The target was Sigma D regulator from Gammaproteobacteria.

Target sequence: MLENCKNAQERWGGVSQIIDRWLHSRQLLLVSFCHLSEKKEIADGDKEAEAGVRTLCQQLVDYISAGHFEIYDQLIQEGQAFGDAEGLQQAKSLYREIDATTDIAVDFNDKYQETDDLESLSKDLSELGVALETRFAAEDRMIDTLHTAHKNQLA

Starting minibinder sequence: EDAMDVALILFLRAFFREAELGTRSEETEEALDSFIKSLAERPGAIDERILREHWEKIKRGEIRSVREFAERLLASGGPKSERFRRLLERLARE

The two are predicted to dock like this:
């Protein structure tokens, strides 16, 4: 049974609001990522960089957790509600692409959430950035397939 | 390795997504303006004039996706970095 929504248009709009909040959290993550990427040299004891990487780690965990525990499930449920077998089949491949980037994000968070050793940060940010680009592209395709495409089918 | 090249792509993807959803934010645009200025100052980066021209086209809606941005940037000679070139080539196939 769908949530306490009254009709398909209300359900679709509710999922849109959830997605919008999630993508806002992605934007916050990206601003933090880009700010750290601009630092040319990180000296021992750079408290600004230490605070920035802590912020990035928290934002990363929040973003990935919301995707894993809420967003992907909402998209799958919508595809099921619309009887979108083709979209659901494509989502399987996209989920595998997303999942393939998770270890890199988790490893980054594990390394930096409690350490003050930022010697490898520039290299690790680059690796994380490539993983995030892959992840976000697959997530955007999943949204397009399982949510945006259904707007024209609202009855 | 320098993360700025991939950071540009991530920023642009966010900008295009917000524009597509009708939720463009001044915060994203301002952050991207600042980031592009910083990137253009890096030795061996993309030619500043080319980067600024493409960014203006993006803001005007003349370039509307990461794929289109990648195609145009590669046609203009592209970056010196082999990693960034490979990233753009992958994006151009989207």

All structures and binding outcomes described here were predicted by computation, not measured.

The first mutant, R17A, was predicted to weaken binding. In the binder's first helix, R17 had rested against target D140 and I143 and formed salt bridges with D140 and D144. Alanine only grazed target L23, R26 and D140. This acidic patch probably favored a long, positively charged side chain, and the starting design was retained.

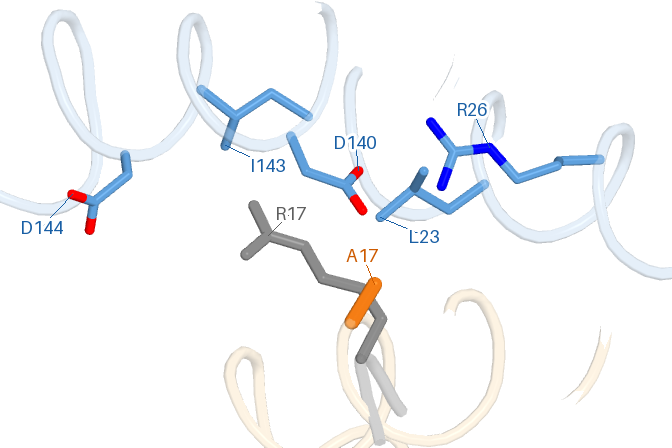
R17A, with the old side chain in gray, the new one in orange, and target L23, R26, D140, I143 and D144 in blue. The close-ups each come from a single predicted structure, whose polar contacts are dashed; only those that persist from model to model count as bonds in the text.

D2N, in the binder's N-terminal loop, left predicted affinity about the same and was not kept. Aspartate had made only glancing contact with target S37, S122 and S126, and asparagine merely brushed S126. The negative charge seemed to contribute little here.

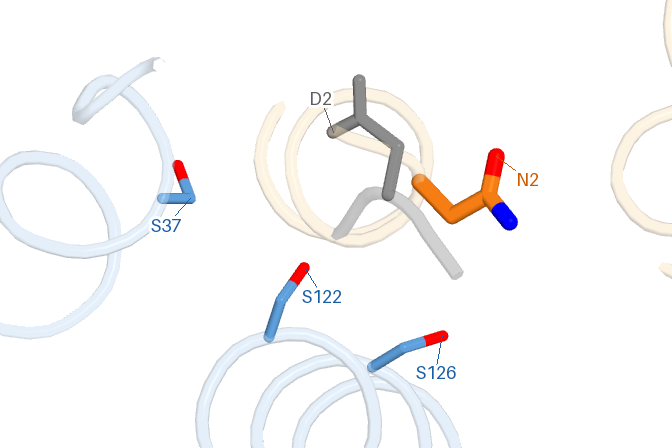
D2N with target S37, S122 and S126.

With A3N, at the start of the binder's first helix, predicted affinity decreased. Alanine had nestled against target F33, L125 and S126. Asparagine traded F33 for target S37 and hydrogen-bonded to the backbone of S122 and S126, while binder V6 also lost contact with F33. The new bonds may not have repaid the cost of taking a polar amide out of water and into a partly nonpolar site.

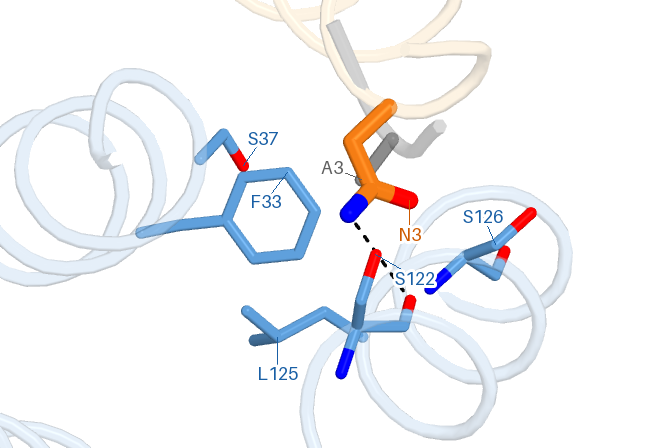
A3N among target F33, S37, S122, L125 and S126.

The mutant D2E was predicted to bind more weakly than the starting design. The longer side chain reached target S126 and made a hydrogen bond that aspartate had lacked, but binder R83 lost its own bond to that serine, and binder V6 lost its contact with target F33. Since removing the charge had been harmless, the added length was the likelier cause.

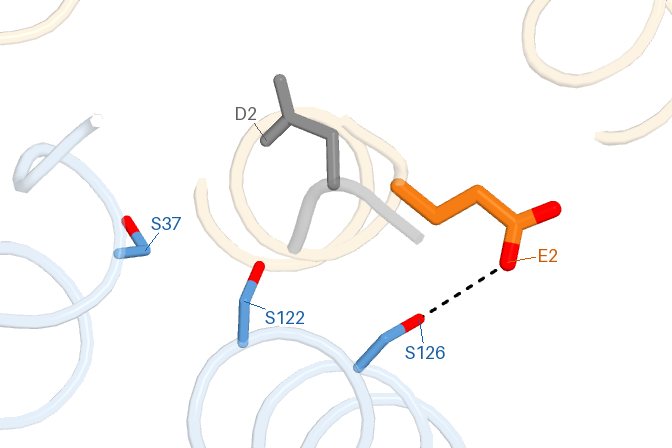
D2E beside target S37, S122 and S126.

R83Y, in the binder's fifth helix, lowered predicted affinity. The arginine's hydrogen bond to target S126 gave way to faint tyrosine contacts with S126 and V130. The backbone of binder A3 picked up a bond to S126, but binder R90 lost its salt bridge to target E133, and V6 again parted from target F33. These indirect losses may have mattered as much as the local one.

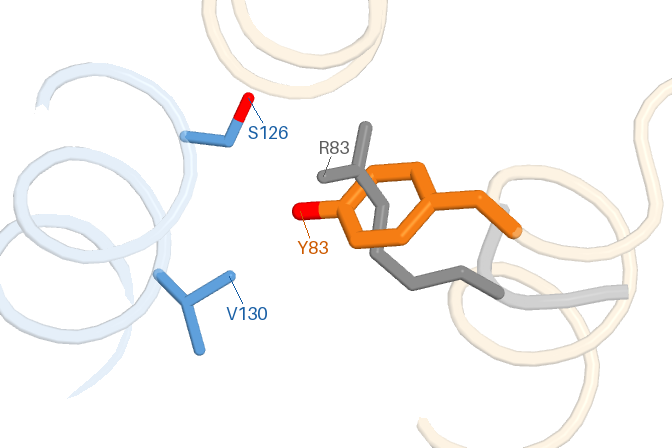
R83Y with target S126 and V130.

The change R13Y, in the first helix, was predicted to weaken binding greatly. Binder R13 had formed a salt bridge with target E133, and the mutant could not be placed reliably on the target. Exchanging a flexible cation for a bulky, neutral ring plausibly spoiled both charge pairing and fit, though there were no dependable new contacts to confirm this.

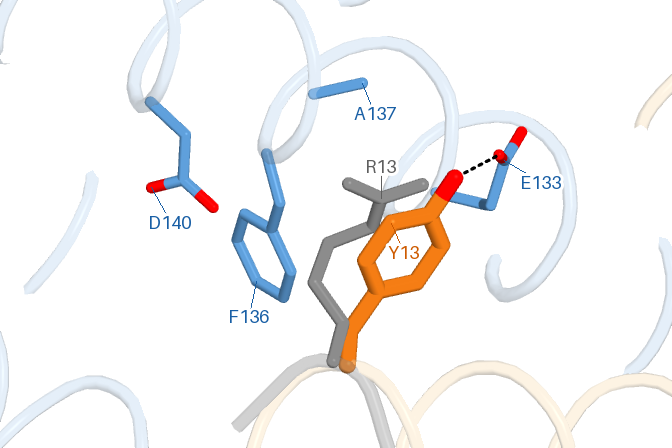
R13Y with target E133, F136, A137 and D140.

The next mutant combined R17D in the first helix with F35N in the second, and predicted affinity fell. Binder D17 found a salt bridge with target R26, but gave up the arginine's bridges to target D140 and D144 and brought a negative charge near D140. Binder N35 scarcely reached target C34 and E38, against which phenylalanine had packed, and the whole binder shifted. Either change could have been costly, and neither was kept.

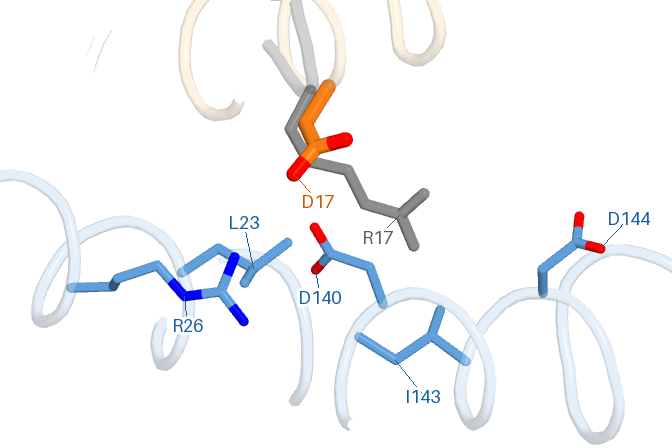
R17D with target L23, R26, D140, I143 and D144.

E1S, at the binder's N-terminus, made no appreciable difference to predicted binding. The backbone hydrogen bond from E1 to target S122 disappeared, leaving serine in light contact with target S37 and S122. Binder V6 and R17 also lost their packing against target F33 and I143, respectively, which suggested that these contacts were dispensable. The starting sequence remained the best design so far.

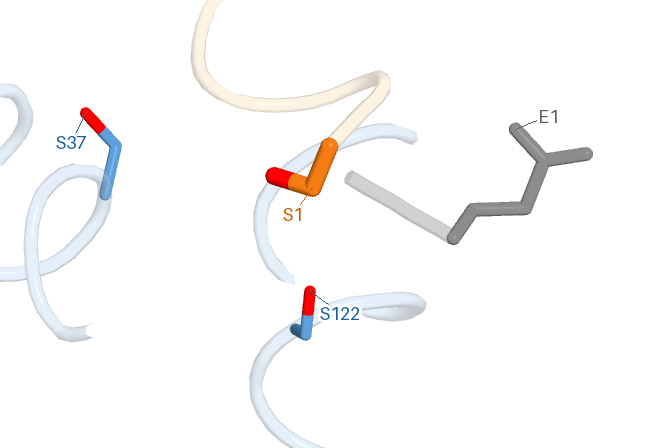
E1S near target S37 and S122, with the old binder superimposed on the new pose.

F35H, in the second helix, was predicted to strengthen binding. Histidine preserved the ring's packing against target C34 and E38 and added a hydrogen bond to E38. That bond may have helped in this setting, even as binder V6, R17 and R83 lost their respective contacts with target F33, I143 and S126. The mutant became the best design so far.

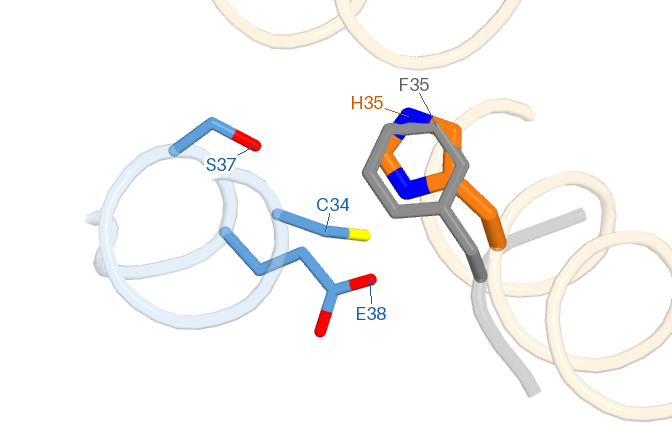
F35H beside target C34, S37 and E38.

Adding E1L at the N-terminus and A7N in the first helix sharply decreased predicted affinity. In the best design so far, binder E1 had no consistent partner, whereas A7 lay against target F33 and C34. No trustworthy bound arrangement emerged for the mutant. Crowding at position 7 was a reasonable suspicion, but the effects of the two changes could not be separated.

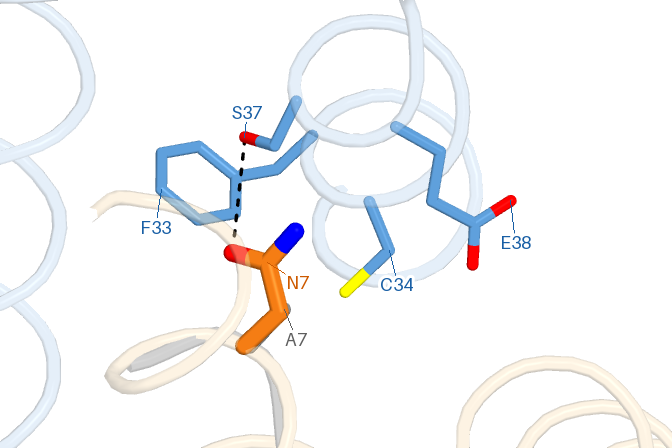
A7N with target F33, C34, S37 and E38.

A7R on its own was predicted to weaken binding severely. Once more, the complex could not be modelled with confidence. Alanine's methyl group had fitted against target F33 and C34, and both mutants at this position were consistent with a site that had little room for a larger, polar side chain. Binder A7 was retained.

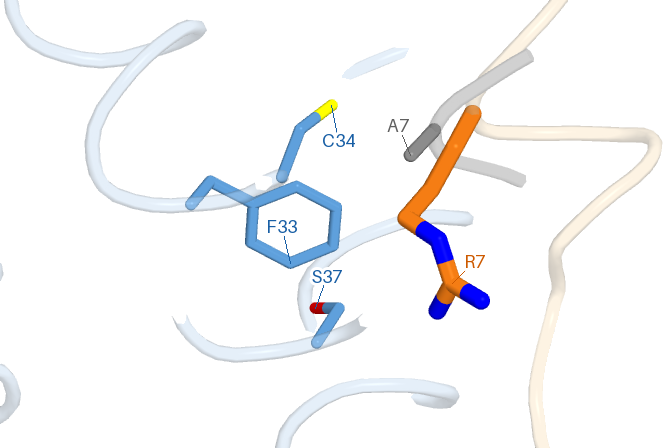
A7R with target F33, C34 and S37.

A3P and T23I, made together, increased predicted affinity. At the start of the first helix, proline kept the contacts that alanine had in this design, with target S37, L125 and S126, and added S122. Proline is compact and often suits a helix's first turn, which might explain why it fared differently from asparagine. Binder L10 gained contact with target G129, and V6 exchanged target V130 for F33. Position 23, in a binder loop, had no stable target contact before or after. The contacts thus pointed toward proline without isolating its effect, and both changes were carried forward alongside H35.

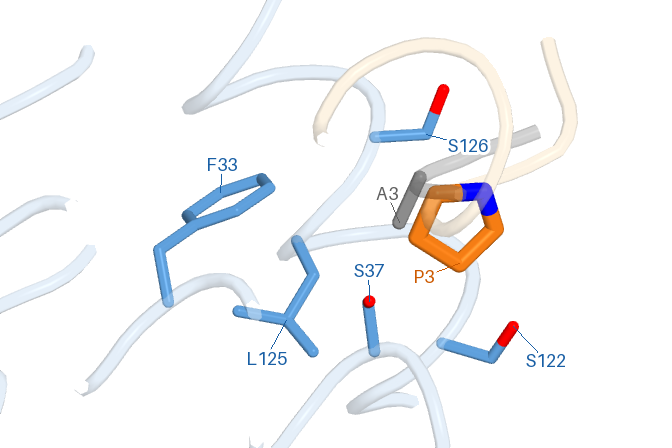
A3P among target F33, S37, S122, L125 and S126.

The change E18D, in the first helix, was predicted to strengthen binding and was kept. Both glutamate and the shorter aspartate hydrogen-bonded to target Q27, so the local contacts did not explain the gain. Small adjustments elsewhere may have contributed: binder A31 settled against target V31, and binder E94 no longer sat near the like charge of target E133, although P3 lost contact with target L125.

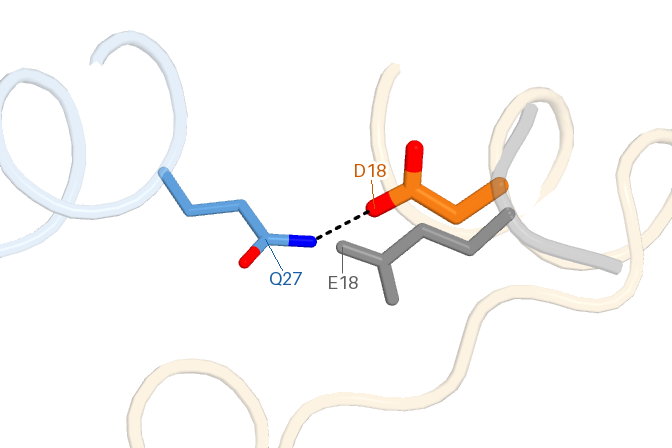
E18D beside target Q27.

H35F restored the original second-helix residue, and predicted affinity rose. Phenylalanine still lay against target C34 and E38, without histidine's hydrogen bond. Elsewhere, binder D18 gained a salt bridge with target R26, I9 met target E133, and I23 met target D20, while binder F11 drew away from target L30 and V31. Because the opposite change had helped earlier, the preferred ring apparently depended on the changes made since at binder positions 3, 18 and 23. This mutant became the best design so far.

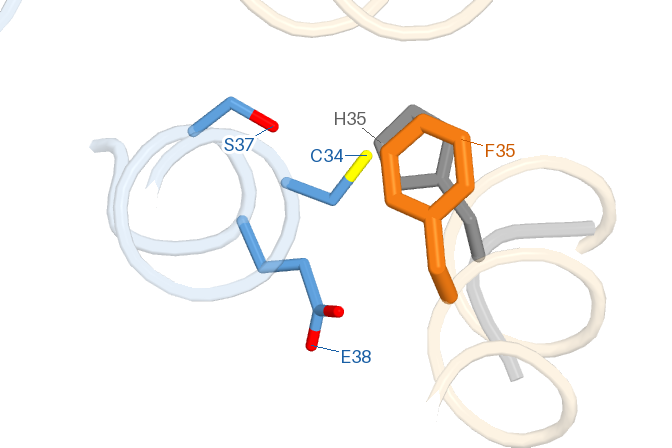
H35F beside target C34, S37 and E38.

With T28G, in the second helix, predicted affinity dropped steeply. Threonine had only skimmed target Q27 and V31, and glycine still skimmed Q27, so little direct contact was lost. However, binder D18 lost its salt bridge to target R26, and binder L32 came away from target C34. Glycine tends to destabilize helices and may have loosened the structure that positioned these residues.

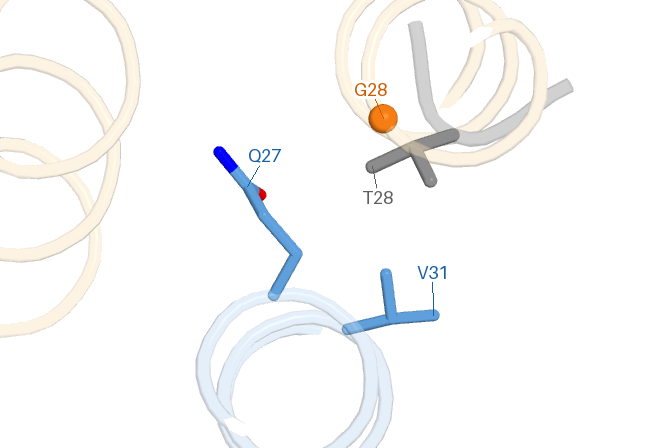
T28G with target Q27 and V31.

F11H, in the first helix, was predicted to make binding much weaker. Histidine packed against target V31 and C34, where phenylalanine had only brushed C34, and binder A14 and D18 made new contacts with target Q27. Yet binder D18 and L32 lost the same interactions with target R26 and C34 as in T28G. A polar ring probably suited this largely nonpolar spot poorly, despite touching more of the target.

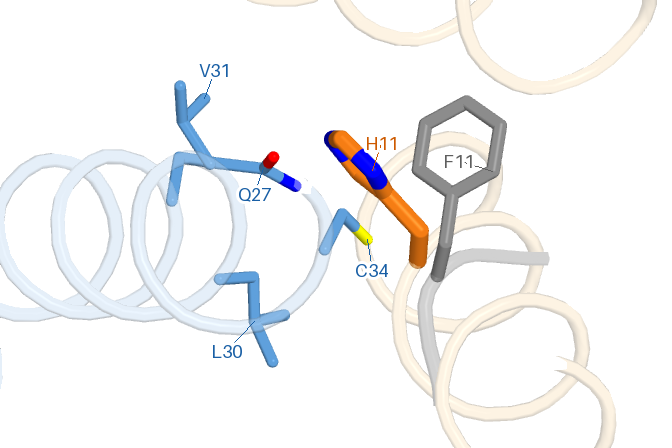
F11H with target Q27, L30, V31 and C34.

The mutant P3R showed a large decrease in predicted affinity. Proline had fitted against target S37, S122 and S126 at the start of the binder's first helix, whereas arginine yielded no reliable model of the complex. Together with A3N, this suggested a preference for a compact, nonpolar residue.

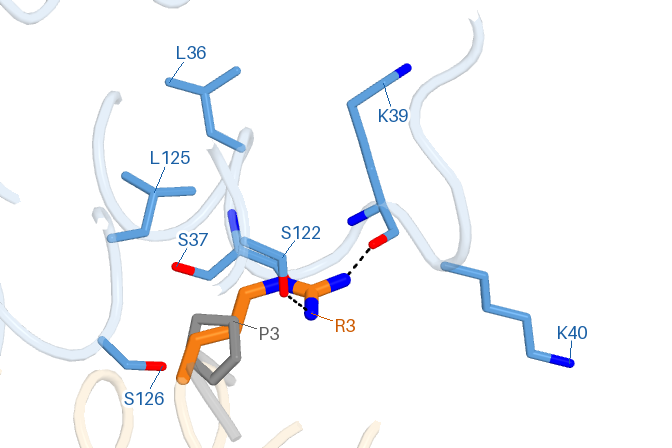
P3R with target L36, S37, K39, K40, S122, L125 and S126.

The best design overall was the one produced by H35F. It differed from the start by A3P, E18D and T23I, and was predicted to bind far more strongly, with a confidently modelled interface.

Final sequence: EDPMDVALILFLRAFFRDAELGIRSEETEEALDSFIKSLAERPGAIDERILREHWEKIKRGEIRSVREFAERLLASGGPKSERFRRLLERLARE

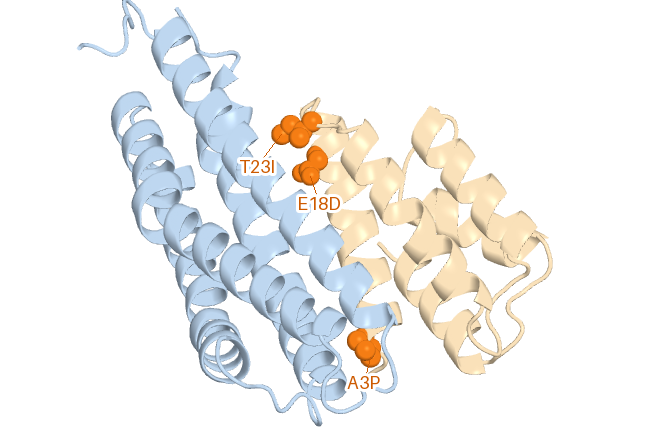
The final complex, with the target in pale blue, the binder in pale orange, and the side chains changed by A3P, E18D and T23I as orange spheres.

Taken together, the predictions favored a binder whose first helix laid nonpolar side chains along the target. Binder L10 sat among target L30, F33, L132 and F136, with M4, V6 and I9 extending the contact, although none of these binder positions was varied. Small residues were preferred nearby: proline or alanine at position 3, facing target S37 and S126, and alanine at position 7, facing target F33 and C34.

Around this core, the predictions favored complementary charges: binder R17 against target D140 and D144, and binder D18 against target R26, with a hydrogen bond to Q27. Binder R90 paired with target E133. Arginine was also much preferred to tyrosine at binder position 13, although its initial salt bridge was not among the final contacts. Binder I23 lay against target D20 and L23, while A31, L32, F35 and S38 in the second helix covered target V31, C34 and E38. A ring was favored at binder position 35, with phenylalanine ahead of histidine in the final setting.

The predictions argued against larger polar side chains at binder positions 3 and 7, glutamate at 2, histidine at 11, tyrosine at 13 or 83, loss of the arginine at 17, and glycine at 28. An added hydrogen bond or closer contact did not by itself raise predicted affinity, so each change had to be weighed against what it disturbed elsewhere in the interface.